A nanobody against an archaeal AraC-type domain

An exposed β-strand poses a double problem of recognition. Its backbone offers hydrogen bonds only to a partner in the proper alignment, while its side chains present a mixture of charged and nonpolar groups that the same partner must accommodate. The site in this case lay on an AraC-type arabinose-binding/dimerisation domain from Archaea, and the binder was a nanobody. All structures and binding effects were computed and would need testing by experiment.

Target sequence: MKRYRKYIKKGVNEPLSKVPFHSKAPIKRLSMLNKKRFPPSKTHIAVHFVNSLGKKIPDYSKLHKHNHDEINLILSEKGKLTYEIQLDDEVYKVSSPSTVFIPKRVNHKAKVISGKGIFVCMILK

Starting nanobody: EVQLVESGGGLVQPGGSLRLSCAASGFTFSTYAMSWVRQAPGKGLEWIGTILGSGTTYYNPSLKSLVTISRDNSKNTLYLQMNSLRAEDTATYYCAANGGPIIVIRSTEGQYWGQGTTVTVSS

Predicted structure:
């Protein structure tokens, strides 16, 4: 019985340079979930593997908005991952473990400040 | 006991320069975001800028050309350099500290506050 095999798929490497309002950065990015690969789902999920030790990660994103809620998870198992998060005109320093809920049509931007960990971006359509 | 003590205020002529200091004790200075905030007579609080423990610095856009914020973590001291001072820069200048995993930038909030130092810009 293999009726659920179509719901189990590997993540796909999709660099930041191919994401709207983003530019190249030394961050491994996987596209985990989208409508094209999982038609019943409207949710999009991508994961960034971040390591800023011994290097500077550029400001790879521009302030932007969209018509869907977004959730960012800032996670680190053994240490700390810290981001600068901008929501409209407000700017925050946010350290792991943290959740950022971004309501639709709020301008937003995320920037790595320091550390090592995982950043998860979810867009709830 | 947590203490923040500002110093370096006084009377200065228009066009002059002034350097304020904030001496910190009673907490781990290098892990706290440090801010300068001012209050002109009869006005509300105005955020000047914030410097993180790493040295990353954020400025009020309207003041960015006039001020420089720095810190010396080995001396537990925060600094504010002000140049080209004008009469409207007359205010009480406060330092403030914020720690923890989530810190609001561009805020007049503070977990710890100094008592302030007064700067008067006048002929």
């Amino acid at each position: 019985m293999k009726r659920y095999r179509k719901y189990i798929k590997k993540g796909v490497n999709e660099p930041l340079s191919k994401v709207p309002f983003h530019s190249k950065a030394p961050i491994k990015r996987l596209s985990m979930l989208n409508k094209k690969r999982f038609p019943p789902s409207k949710t999009h999920i991508a994961v960034h593997f971040v390591n800023s030790l011994g290097k500077k990660i550029p400001d790879y994103s521009k302030l932007h908005k969209h018509n869907h809620d977004e959730i960012n998870l800032i996670l680190s198992e053994k240490g700390k991952l810290t981001y600068e998060i901008q929501l409209d005109d407000e700017v925050y320093k946010v350290s792991s473990p943290s959740t950022v809920f971004i309501p639709k049509r709020v301008n937003h931007k995320a920037k790595v400040i320091s550390g090592k960990g995982i950043f998860v971006c979810m867009i709830l359509k | 006991e947590v203490q923040l003590v500002e110093s370096g205020g006084g009377l200065v002529q228009p066009g002059g320069s002034l350097r304020l200091s904030c001496a910190a004790s009673g907490f781990t200075f290098s892990t706290y975001a440090m801010s300068w905030v001012r209050q002109a007579p009869g006005k509300g609080l105005e955020w000047i800028g914030t410097i993180l423990g790493s040295g990353t610095t954020y400025y009020n856009p309207s003041l960015k050309s006039l001020v420089t914020i720095s810190r010396d973590n080995s001396k537990n001291t925060l600094y504010l350099q002000m140049n080209s001072l004008r009469a409207e820069d007359t205010a009480t200048y406060y330092c403030a500290a914020n720690g923890g995993p989530i810190i609001v930038i561009r805020s007049t909030e503070g977990q710890y506050w100094g008592q302030g130092t007064t700067v008067t810009v006048s002929s």

Residues are numbered sequentially along each chain, not by an antibody scheme. In the starting model, the nanobody's CDR3 loop ran alongside a target strand, with P101, I103 and I105 making backbone-to-backbone hydrogen bonds to target S95, K93 and V91, respectively. The CDR2 loop added contacts through L52 and Y58. Each round edited the baseline, the best design up to that point, and was judged against it.

Round 1 tested L52D+V104Y. Binder L52 had rested against target K93 and I113, and binder V104 against target Y92. The variant was expected to bind about as well as the baseline and was not kept. It had no reliable modelled pose, so two neutral edits could not be told from two that cancelled.

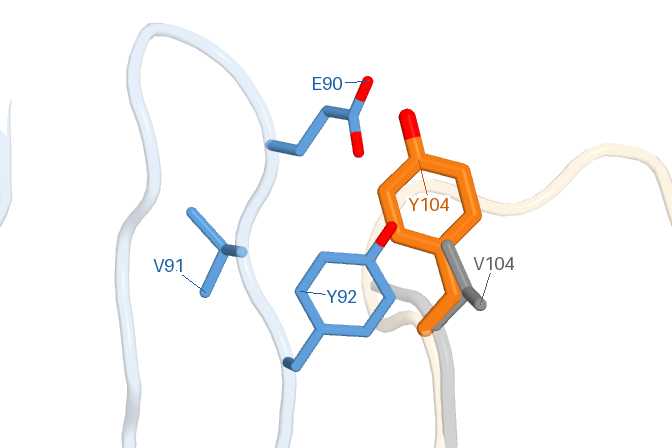
V104Y beside target E90, V91 and Y92, with the old side chain in gray, the new one in orange and target residues in blue. Each close-up shows one of several predicted models, with close polar atoms joined by dashes; the text counts only contacts that most of the models share.

In round 2, P101F replaced the CDR3 proline whose backbone bonded to target S95. The result was a poorer predicted binder, and its placement on the target was uncertain. A large, nonpolar ring may have been ill suited to the polar surroundings of that serine.

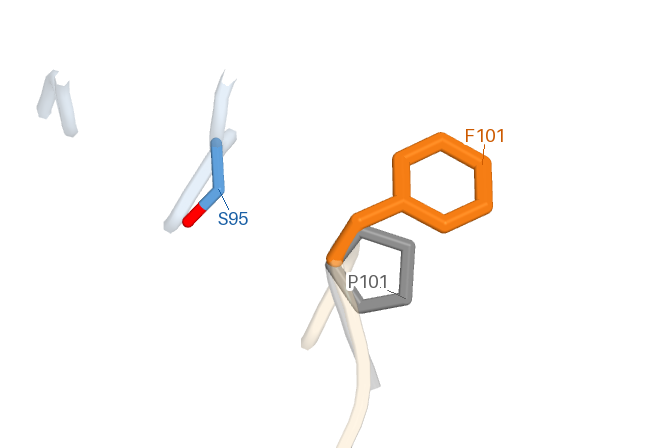
P101F with target S95.

Round 3 made I103E+I105F. Both isoleucines had paired with the target strand, the first packing against K93 and the second against V91 and Y92. This variant was expected to be a weaker binder. No dependable contacts emerged, and any attraction between the new glutamate and target K93 was apparently outweighed, although either edit could have caused the loss.

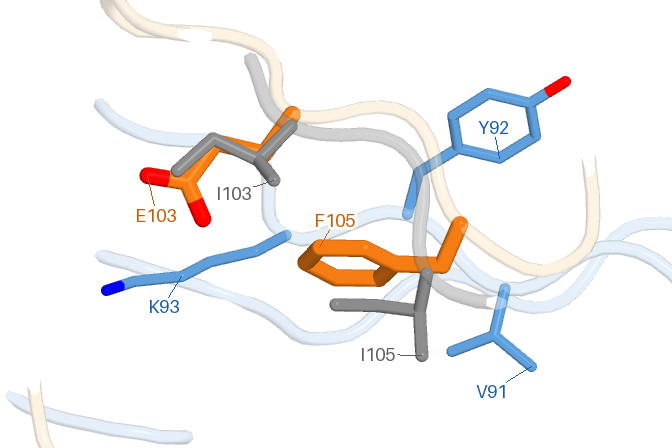
I103E+I105F along target V91, Y92 and K93.

L52I+I105Y, in round 4, changed the CDR2 leucine lying on target K93 and I113 and the CDR3 isoleucine lying on target V91 and Y92. It gave a poorer predicted binder, without a trustworthy pose. The bulky tyrosine was the larger chemical change, but moving the side-chain branch at position 52 could also have disturbed packing.

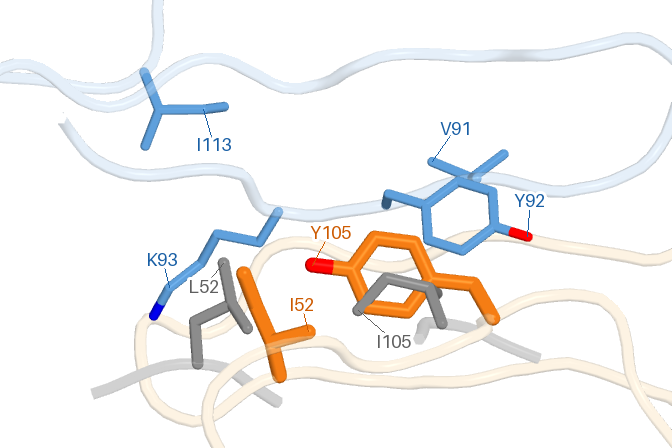
L52I+I105Y with target V91, Y92, K93 and I113.

Round 5 altered the contact with target V91 and Y92 through a single edit, I105M. The expectation was for a weaker binder, and the methionine could not be placed with confidence. Because methionine is also hydrophobic, shape probably mattered here. Isoleucine branches at its β-carbon, which favors an extended backbone and presents a compact surface, whereas methionine is unbranched and flexible.

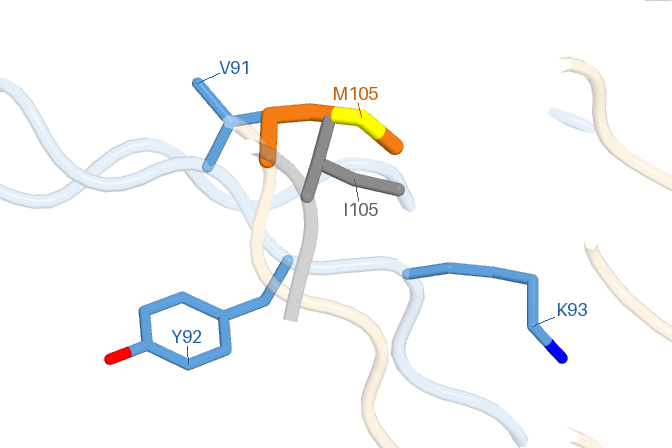
I105M overlaid on the baseline pose, with target V91, Y92 and K93.

Round 6 combined L52Y+R106K. The leucine had packed against target K93 and I113, while the CDR3 arginine only grazed target V91. Together the edits made a poorer predicted binder, leaving the starting design as the baseline. With no firm pose, the contacts offered no explanation.

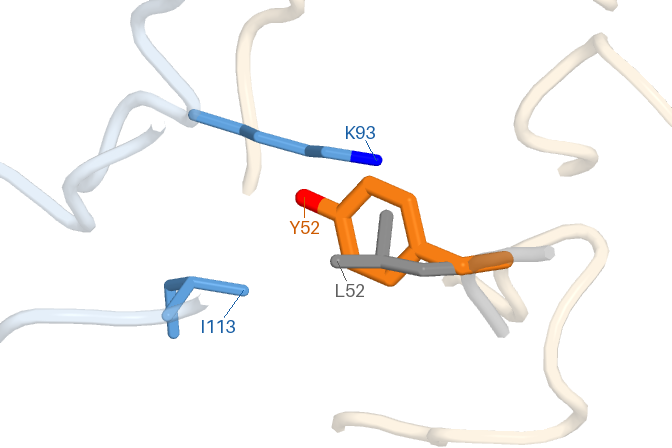
L52Y near target K93 and I113.

In round 7, P101D put aspartate in place of the proline paired with target S95. The variant was a far better predicted binder and became the baseline. Binder D101 kept the backbone hydrogen bond, packed against S95 and formed a salt bridge with target K80. Since phenylalanine had done harm at this position, the gain probably came from setting a short, negatively charged side chain beside a lysine, more than from removing proline.

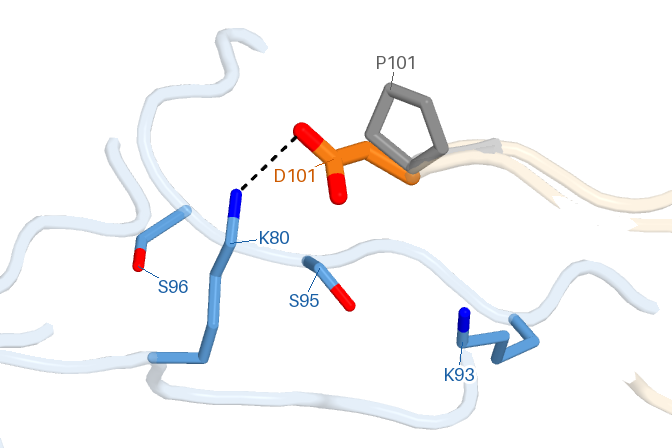
P101D among target K80, K93, S95 and S96.

Round 8 added G100S to the baseline that now carried D101. This CDR3 glycine had hydrogen-bonded through its backbone to target K93. The edit was expected to give a much weaker binder, and no reliable pose was found. Glycine allows unusual backbone angles, so serine may have shifted the preferred shape of this particular loop sequence, but no contacts were available to support that idea.

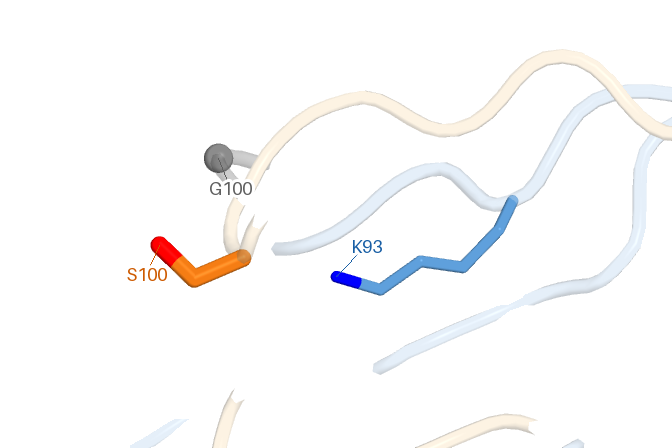
G100S overlaid on the baseline pose, with target K93.

Round 9 changed CDR2 with L52K+Y58F. The leucine had touched target K93 and I113, and the tyrosine had both packed against target E84 and hydrogen-bonded to it. A far poorer predicted binder resulted, its position unresolved. Phenylalanine lacks the hydroxyl that can bond to a carboxylate, and the new lysine might have been repelled by target K93. The two effects could not be separated.

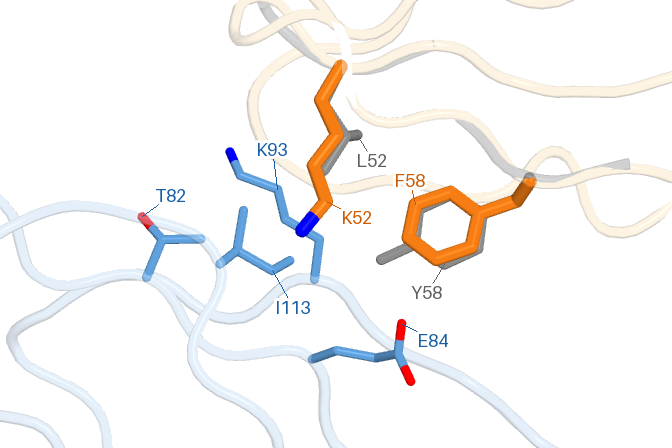
L52K+Y58F superimposed on the baseline pose, with target T82, E84, K93 and I113.

G100Q, in round 10, replaced the glycine whose backbone reached target K93. This too was expected to be a much weaker binder, and its contacts could not be assigned. As with serine, an added side chain may have unsettled the loop without supplying a compensating interaction.

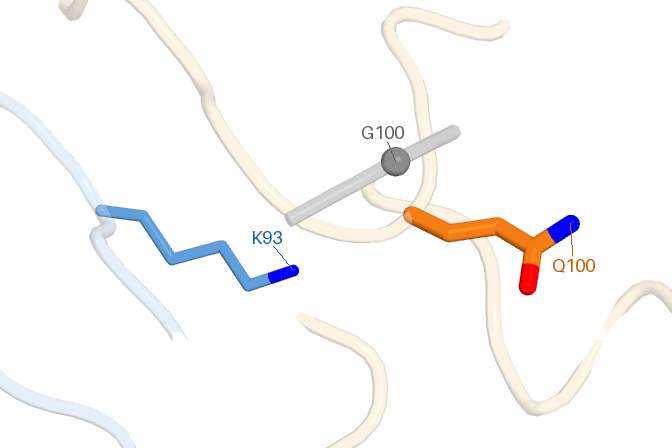
G100Q laid onto the baseline pose, with target K93.

Round 11 tested L52E+T56V, changing the leucine against target K93 and I113 and a CDR2 threonine that only brushed I113. The pair yielded a far poorer predicted binder with no convincing pose. Glutamate could in principle have paired with target K93, but burying a charge beside I113 may have been costly. The share due to T56V remained unknown.

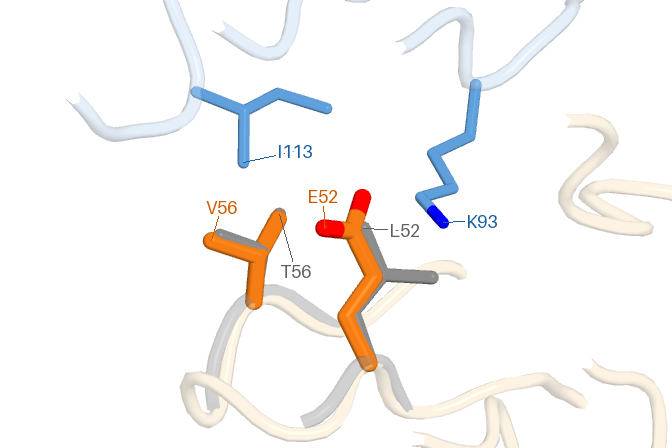
L52E+T56V overlaid on the baseline pose, with target K93 and I113.

In round 12, D101G+V104L replaced the aspartate that engaged target K80 and S95, along with the valine on target Y92. The variant was expected to be a much weaker binder. Its geometry was uncertain, but glycine could not have kept the side-chain salt bridge. That loss was a likely cause, although the larger leucine may have contributed.

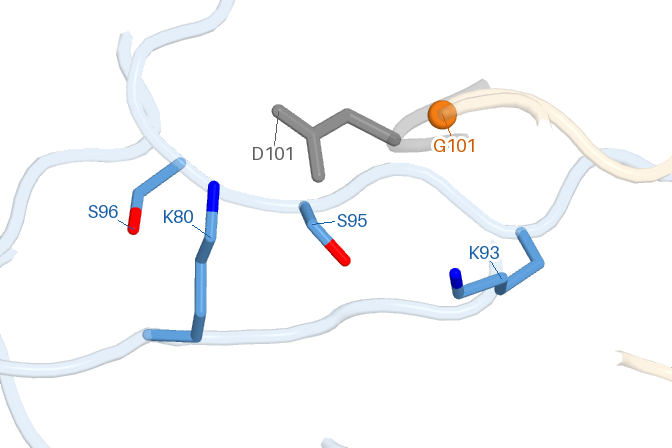
D101G superimposed on the baseline pose, with target K80, K93, S95 and S96.

Round 13 made D101L+R106S. The aspartate had bridged to target K80, and in this baseline the arginine packed against target V91. Again the outcome was a far poorer predicted binder that could not be reliably positioned. Leucine roughly resembles aspartate in shape but has no charge, so the result fitted a role for the salt bridge. Shortening the arginine may also have cost some packing.

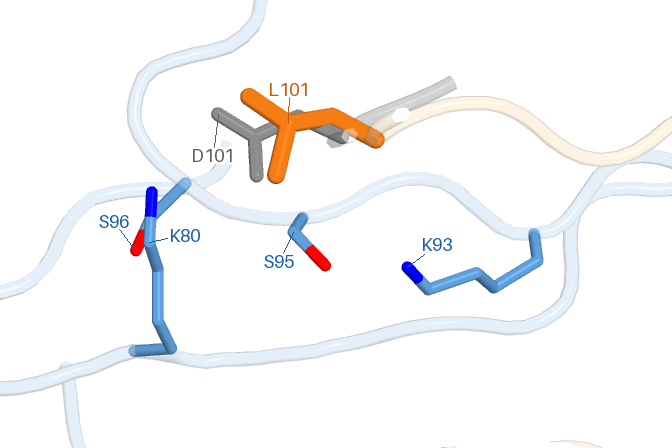
D101L laid onto the baseline pose, with target K80, K93, S95 and S96.

Round 14 combined G100S+V104K, at the glycine bonded to target K93 and the valine resting on target Y92. The variant was expected to be a much stronger binder, and both edits joined D101 in the baseline. Binder S100 retained the backbone hydrogen bond to target K93. Binder K104 packed against target E90 and Y92 and formed a salt bridge with E90.

Lysine suited this spot chemically, since its methylene groups could lie against the aromatic ring while its charged tip reached the glutamate. G100S alone had been strongly unfavorable in round 8, so the difference between those two variants belonged to V104K. The added salt bridge may have steadied the loop enough to accommodate serine. Whether serine helped in that setting was unknown, because V104K was not tested alone.

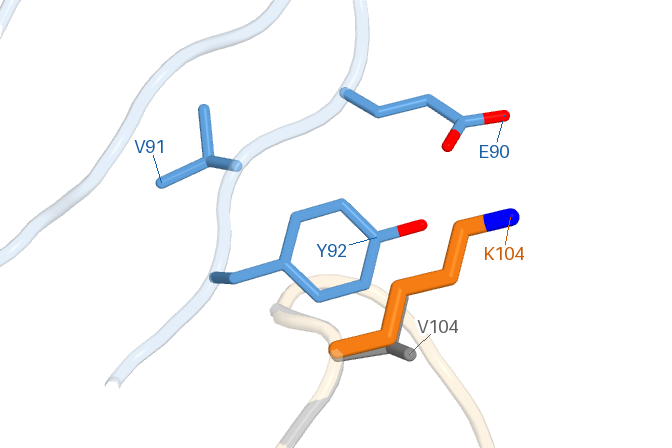
V104K beside target E90, V91 and Y92.

Round 15 applied I105F to this baseline, at the isoleucine that bonded to the backbone of target V91 and packed against V91 and Y92. It produced a far poorer predicted binder, with no well-defined pose, and was not kept. Like methionine and tyrosine, phenylalanine lacks a β-branch, and it may have fitted the paired strands less well than isoleucine.

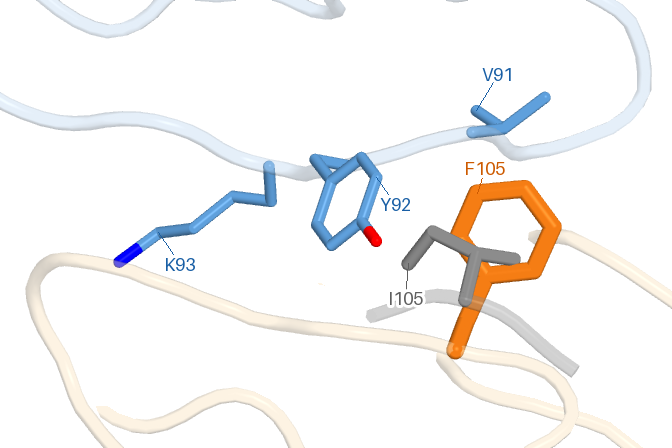
I105F overlaid on the baseline pose, with target V91, Y92 and K93.

The best design in the series was that of round 14. It differed from the starting nanobody by G100S+P101D+V104K and was a far better predicted binder, with a confidently modelled interface.

Final nanobody: EVQLVESGGGLVQPGGSLRLSCAASGFTFSTYAMSWVRQAPGKGLEWIGTILGSGTTYYNPSLKSLVTISRDNSKNTLYLQMNSLRAEDTATYYCAANGSDIIKIRSTEGQYWGQGTTVTVSS

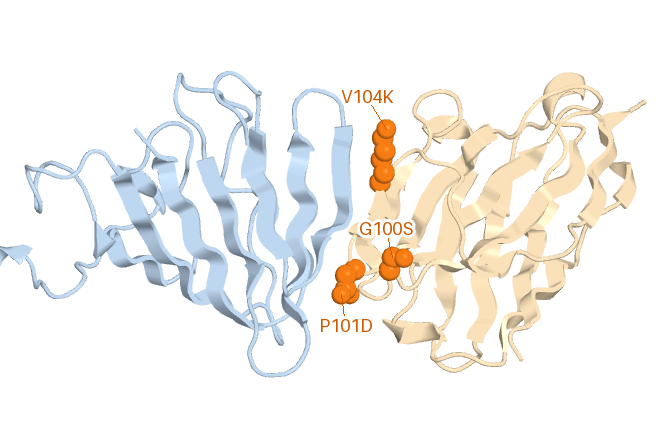
The whole final complex, with the target in pale blue, the binder in pale orange and the side chains changed by G100S+P101D+V104K as orange spheres.

Overall, the predictions favored a CDR3 that paired its backbone with the target strand at binder positions 101, 103 and 105 and met the flanking charges with opposite ones. That meant a short acid at 101 for target K80, and a lysine at 104 that reached target E90 while still covering Y92. They also favored compact, β-branched isoleucine at 105. Variants with methionine or an aromatic ring there were poorer predicted binders, as were those that gave up the acid at 101. Position 100 depended on context, with serine accepted alongside K104 but neither serine nor glutamine tolerated as a lone edit.

The favored design also kept binder I103 against target K93, L52 against target K93 and I113, and Y58 hydrogen-bonded to target E84. The evidence for these three was less direct, since they were changed only in paired edits. Still, no variant that put a charge at 52 or 103 improved on its baseline, despite the nearby target lysine. The predictions favored added charge where it reached a partner while preserving the packing and backbone hydrogen bonds already in place.